# Side-chain changes in a minibinder against a NitT/TauT ATP-binding protein

The target was the ATP-binding protein of a NitT/TauT family transport system from Oceanospirillaceae, or possibly one domain of it. Its site combined nonpolar residues, including Phe78, Leu84, Trp86, Leu95 and Val96, with the charged Asp73, Arg82, Arg87 and Arg135.

Target sequence: MFEFTVEGLELSDKKILAALNIKLNPGETHCLLGPSGSGKTSLLNVMAGLQQESIVKNVKGESQNLWSQRKPDIGYLFQQPRLLPWRTITQNLLLVEPNKEIVMHRLSEVRLQDYADYYPAKISLGMARRVALARCLLLKPELVLMDEPLTSLDLPTAREMRKLIKRLVCGHPTRSMIYVTHNLDEALELGDTVSVLGNAPAEVIYSNSINSLSREELETLLKH

Starting minibinder, 64 residues: MSEKDKEKLKRVRVVIRILKKEFREFGGYSKEEEREYMLEISSELFPLPLERLEDVVDKVLAEN

All structures and binding effects described here were computed, and none was measured. Each variant was made from, and compared with, the best design so far, termed the incumbent.

## The helical face and its adjoining loop

With phenylalanine in place of Leu19, in the binder's first helix, predicted binding was worse. The ring kept leucine's contact with target Leu84 and reached Trp86, but binder Ile18 and Tyr29 lost their target contacts. The extra bulk may have disturbed neighbouring packing.

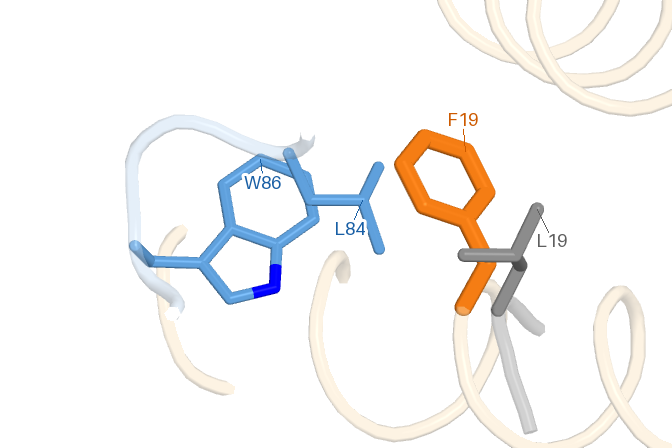
Phenylalanine (orange) in place of Leu19 (gray), with target Leu84 and Trp86 in blue. Only one of the repeated predictions is pictured each time, with dashes for its possible hydrogen bonds; only those that persist from model to model count as bonds in the text.

Leucine in place of Glu44, in the second helix, lowered predicted affinity. Glutamate had lain against target Phe78, Pro81 and Arg82, hydrogen-bonded to the Arg82 backbone and formed a salt bridge with Arg135. Leucine touched Phe78 and Arg135 but could make neither polar interaction, a likely part of the cost.

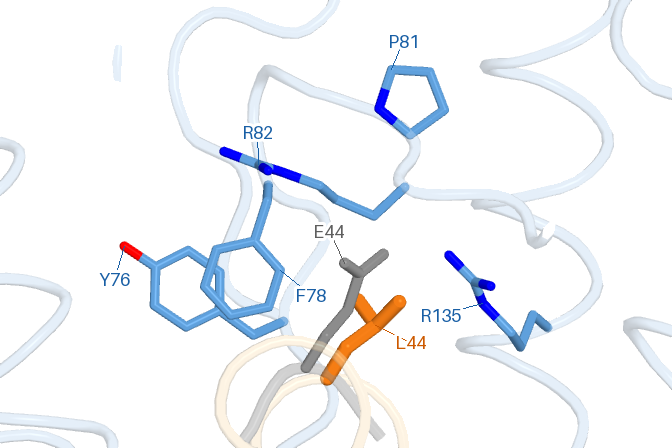
Leucine in place of Glu44, with target Phe78, Pro81, Arg82 and Arg135.

Glycine in place of Ile41 yielded a binder expected to grip far less firmly than the incumbent. Isoleucine had rested against target Arg82 and Leu84, whereas the variant could not be placed reliably on the target. Glycine lacks a side chain and tends to destabilize helices, so both the packing and the second helix may have suffered.

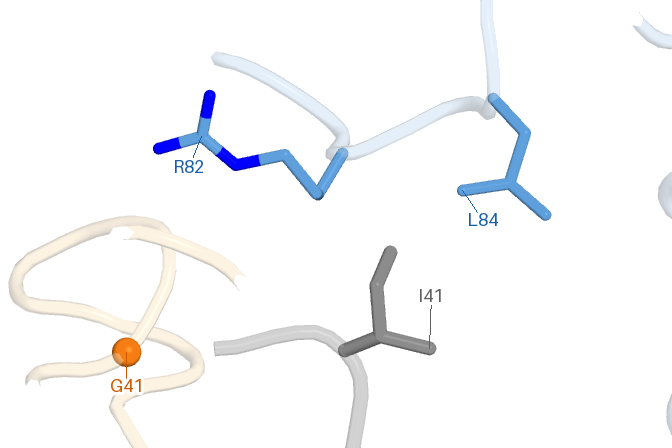
Glycine in place of Ile41, overlaid on the earlier design's pose, with target Arg82 and Leu84.

Aspartate in place of Glu44 appeared to leave modelled affinity lower. The shorter acid retained the backbone hydrogen bond to target Arg82 and the salt bridge to Arg135, but no longer reached Pro81. This suggested that length mattered even when charge was preserved.

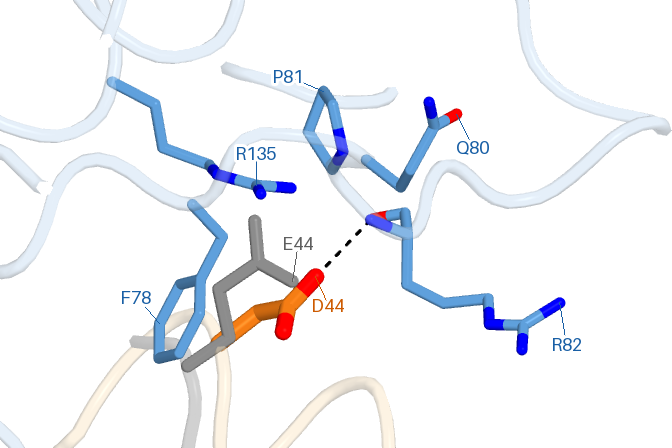
Aspartate in place of Glu44, with target Phe78, Pro81, Arg82 and Arg135.

Introducing serine in place of Tyr29 left the predicted grip about the same. This loop position lost its contact with target Trp86, while other contacts shifted, with binder Leu45 and Phe46 gaining target Leu95 and Val96, respectively. The ring seemed dispensable, but the starting design remained the incumbent.

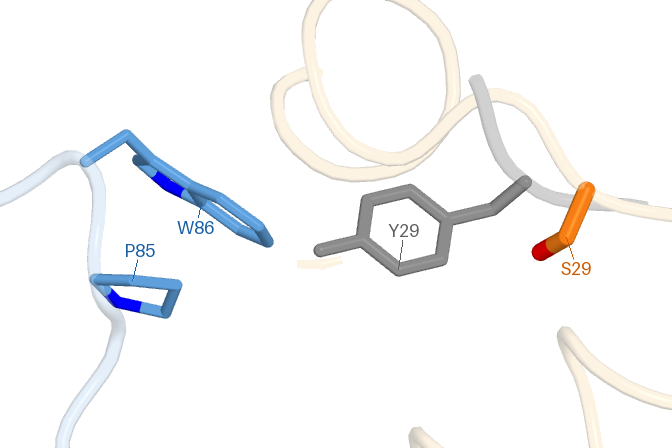
Serine in place of Tyr29, with target Pro85 and Trp86.

With aspartate in place of Glu40, in the second helix, computed binding was essentially unaffected. Aspartate still touched target Arg82 but lost the salt bridge to it, implying that this ion pair contributed little. The change was not kept.

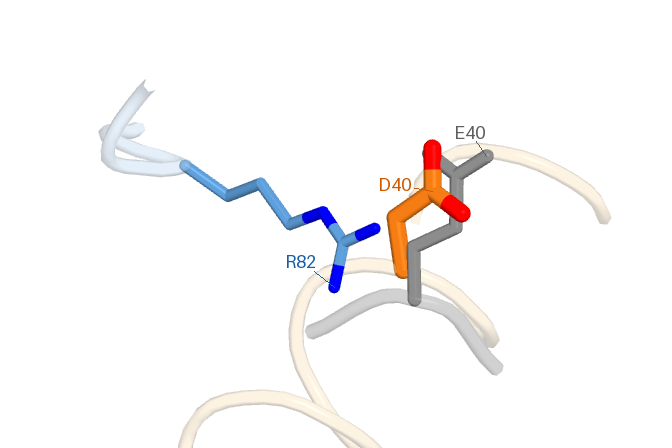
Aspartate in place of Glu40, beside target Arg82.

Arginine in place of Leu45 reduced predicted affinity. Leucine had sat against target Val96 and Arg135; arginine lay against Leu95 and Val96 and hydrogen-bonded to the Val96 backbone. That bond may not have repaid the cost of bringing a positive charge onto nonpolar surface near target Arg135.

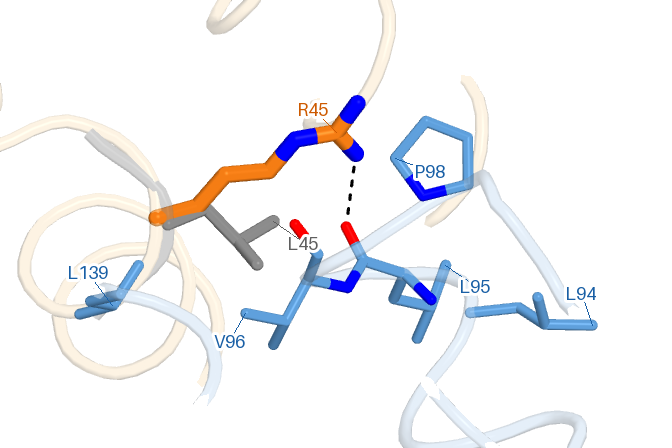
Arginine in place of Leu45, with the old binder overlaid on the new pose, near target Leu95, Val96 and Pro98.

## The second helix and the segment beyond it

Valine in place of Pro47 yielded a binder predicted to hold the target more firmly. In the loop after the second helix, proline had touched target Ala48 and made a backbone hydrogen bond to Lys71. Valine instead met target Ile74, while binder Lys4 and Arg11 gained hydrogen bonds to the target backbone. A branched nonpolar residue with a freer backbone may have seated the binder better. This variant became the incumbent.

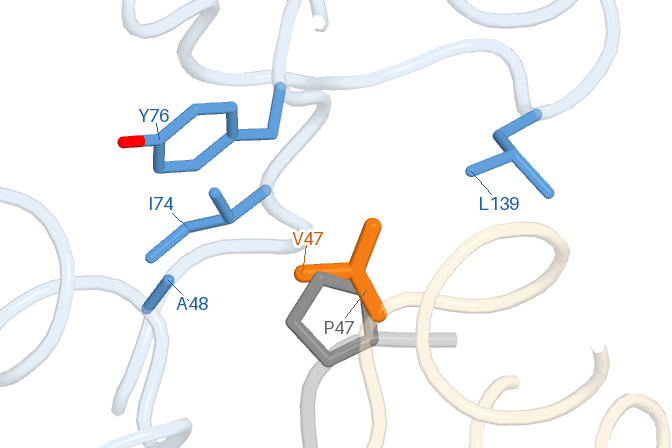
Valine in place of Pro47, with target Ala48, Ile74 and Tyr76.

Serine in place of Glu51, in the third helix, seemed to leave computed affinity lower. Neither residue made a persistent contact with the target, so the contacts did not explain the loss.

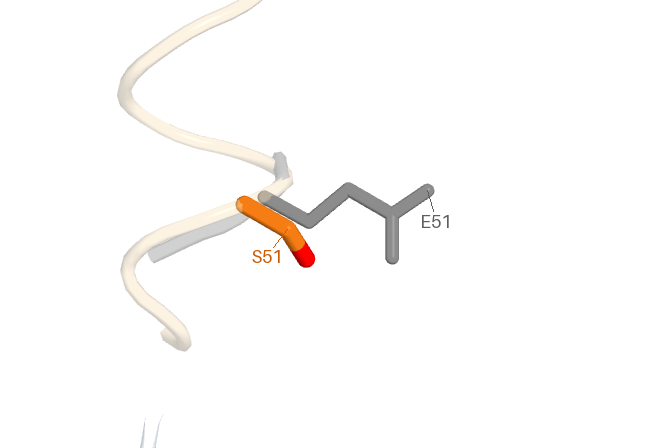
Serine in place of Glu51, with no target residue near enough to draw.

Placing asparagine in place of Ser43 loosened the modelled grip. Serine had grazed target Leu50, and asparagine only brushed Leu50 and Phe78. Binder Lys4 and Arg11 lost their recently acquired hydrogen bonds while other contacts formed, so any cause may have been indirect.

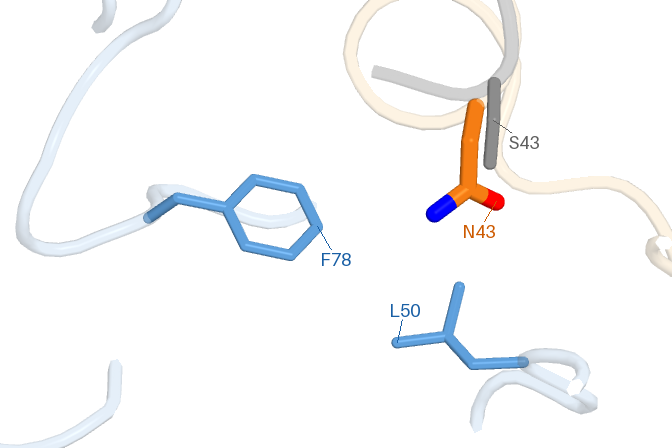
Asparagine in place of Ser43, with target Leu50 and Phe78.

With histidine in place of Phe46, at the end of the second helix, predicted binding was far worse. In the incumbent, phenylalanine lay against target Val96, whereas histidine merely skimmed Leu139. The hydrogen bonds from binder Lys4 and Arg11 again disappeared. A smaller, more polar ring probably suited this hydrophobic patch poorly.

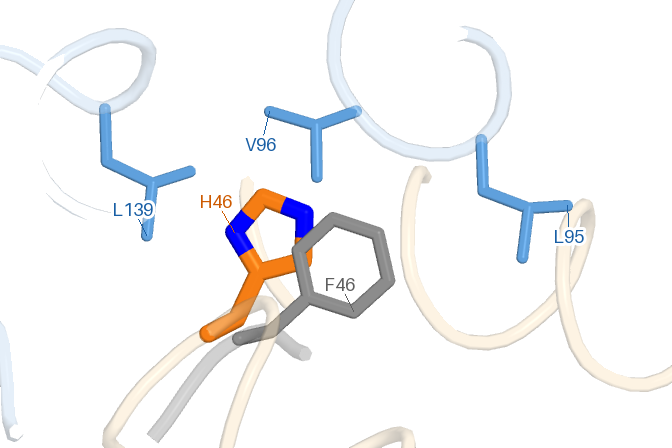
Histidine in place of Phe46, with target Leu95, Val96 and Leu139.

Glutamine in place of Tyr37, earlier in the same helix, raised predicted affinity. The incumbent's tyrosine had rested on target Leu84, while glutamine made only glancing contact with Arg82. Binder Val47 gained target Leu50, hinting at an adjusted fit, although the local contacts did not explain the gain. Gln37 was carried forward alongside Val47.

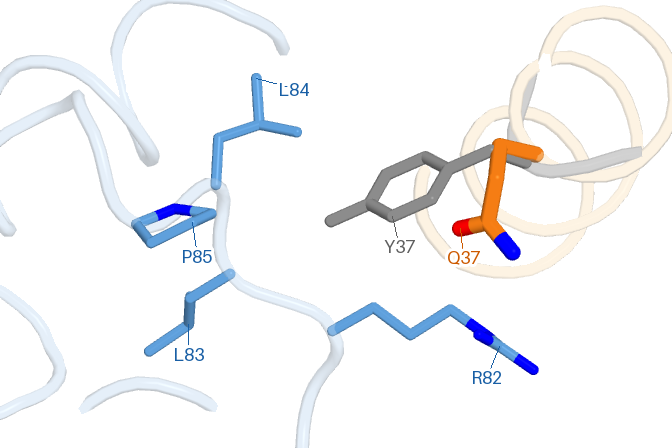
Glutamine in place of Tyr37, with target Arg82, Leu83, Leu84 and Pro85.

## The rim and centre of the interface

Serine in place of Glu51, now made on the incumbent carrying Gln37, yielded a binder expected to grip about as firmly. Here glutamate touched target Gln52 and serine had no stable partner, so that contact appeared to be worth little. Glutamate was retained.

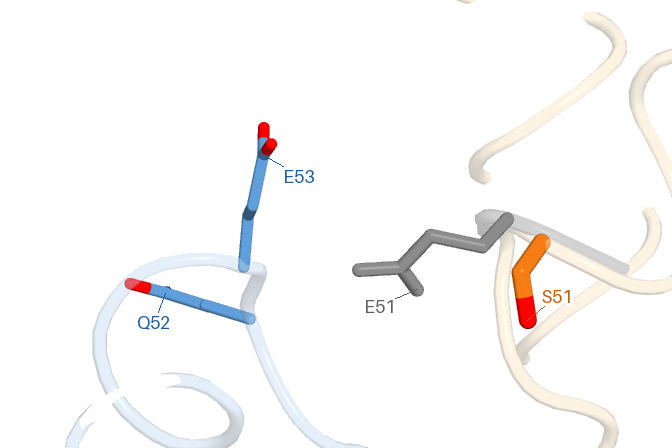
Serine in place of Glu51, with target Gln52 and Glu53.

Lysine in place of Arg11, in the first helix, appeared to leave predicted affinity lower. Arginine had leaned on target Pro98, but lysine scarcely reached Leu139, and the salt bridge from binder Lys4 to target Asp73 was lost. Since charge was conserved, arginine's reach or flat guanidinium group probably mattered.

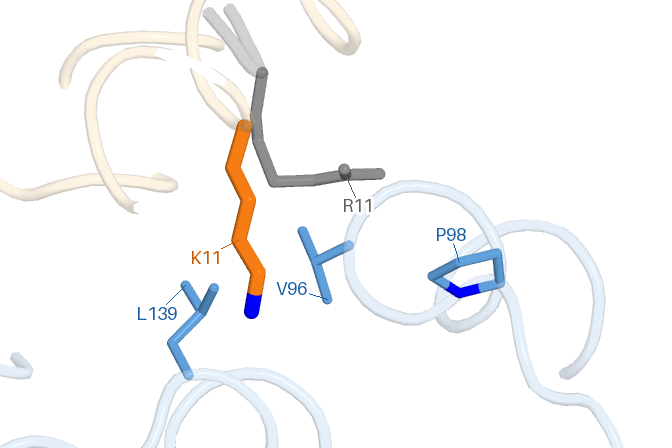
Lysine in place of Arg11, with target Val96, Pro98 and Leu139.

Introducing asparagine in place of Ser43 into this incumbent left its computed grip essentially unchanged. Both residues only grazed target Leu50, and serine was kept. The earlier penalty seemed to have depended on the surrounding design.

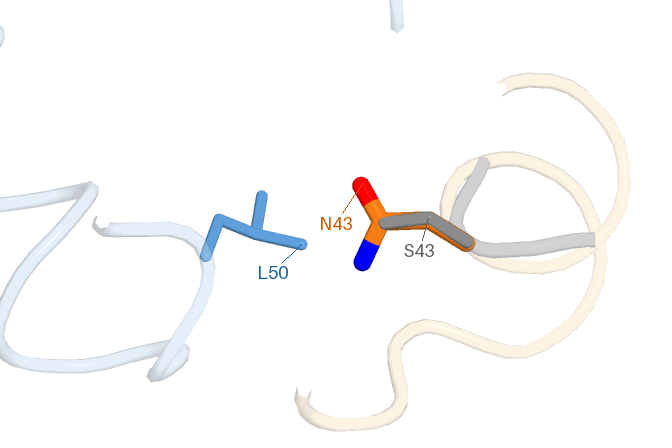
Asparagine in place of Ser43, beside target Leu50.

With proline in place of Val47, restoring the starting residue, modelled binding was worse. Valine had by now settled against target Leu50 and Tyr76, whereas proline met Ile74, and binder Lys4 and Arg11 lost packing against target Asp73 and Pro98. Valine was thus preferred in both backgrounds, and touching Ile74 was unlikely to explain its earlier advantage alone.

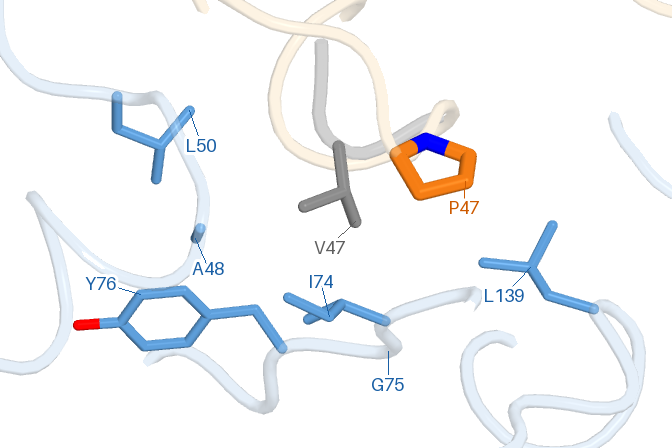
Proline in place of Val47, with target Leu50, Ile74 and Tyr76.

Arginine in place of Glu44 yielded a binder predicted to hold about as firmly as the incumbent. Arginine kept contact with target Phe78 and Arg82, but gave up the backbone hydrogen bond and the salt bridges to Arg82 and Arg135, and brought like charge near Arg82. The contacts did not readily explain this tolerance. A long polar side chain may have mattered more than its charge, although leucine and aspartate had been tested on a different incumbent. Glutamate was retained.

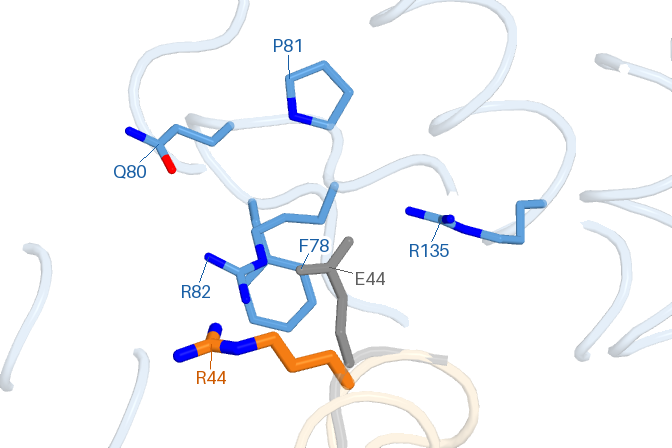
Arginine in place of Glu44, with target Phe78, Pro81, Arg82 and Arg135.

## The interface as a whole

The best design carried glutamine in place of Tyr37 and valine in place of Pro47. It was predicted to bind far better than the start, and its interface was modelled with confidence.

Final sequence: MSEKDKEKLKRVRVVIRILKKEFREFGGYSKEEEREQMLEISSELFVLPLERLEDVVDKVLAEN

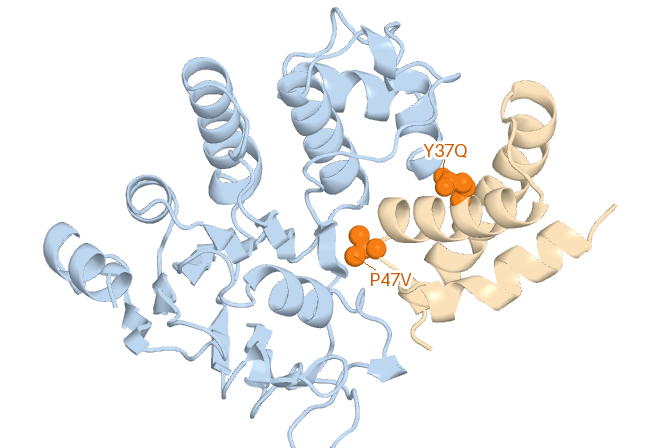
The final complex, with the target pale blue, the binder pale orange and the changed side chains, Gln37 and Val47, as orange spheres.

The predictions favored a nonpolar binder face bordered by polar residues. In the first helix, Val15 and Ile18 met target Leu95, Leu19 met target Leu84, and Phe23 and Phe26 lay against target Trp86. Binder Lys4 and Glu22 paired with target Asp73 and Arg87, respectively. Of these positions only 19 was varied, and it favored leucine over phenylalanine.

Elsewhere in the binder, the predictions favored arginine at 11, glutamine over tyrosine at 37, hydrophobic side chains at 41, 45 and 46, a long polar residue at 44, and valine at 47. They argued most strongly against glycine at 41 and histidine at 46, and also against lysine at 11, leucine or aspartate at 44, arginine at 45 and proline at 47. Positions 29 and 40 tolerated the smaller residues tried, while the changes at 43 and 51 were neutral or harmful depending on the incumbent.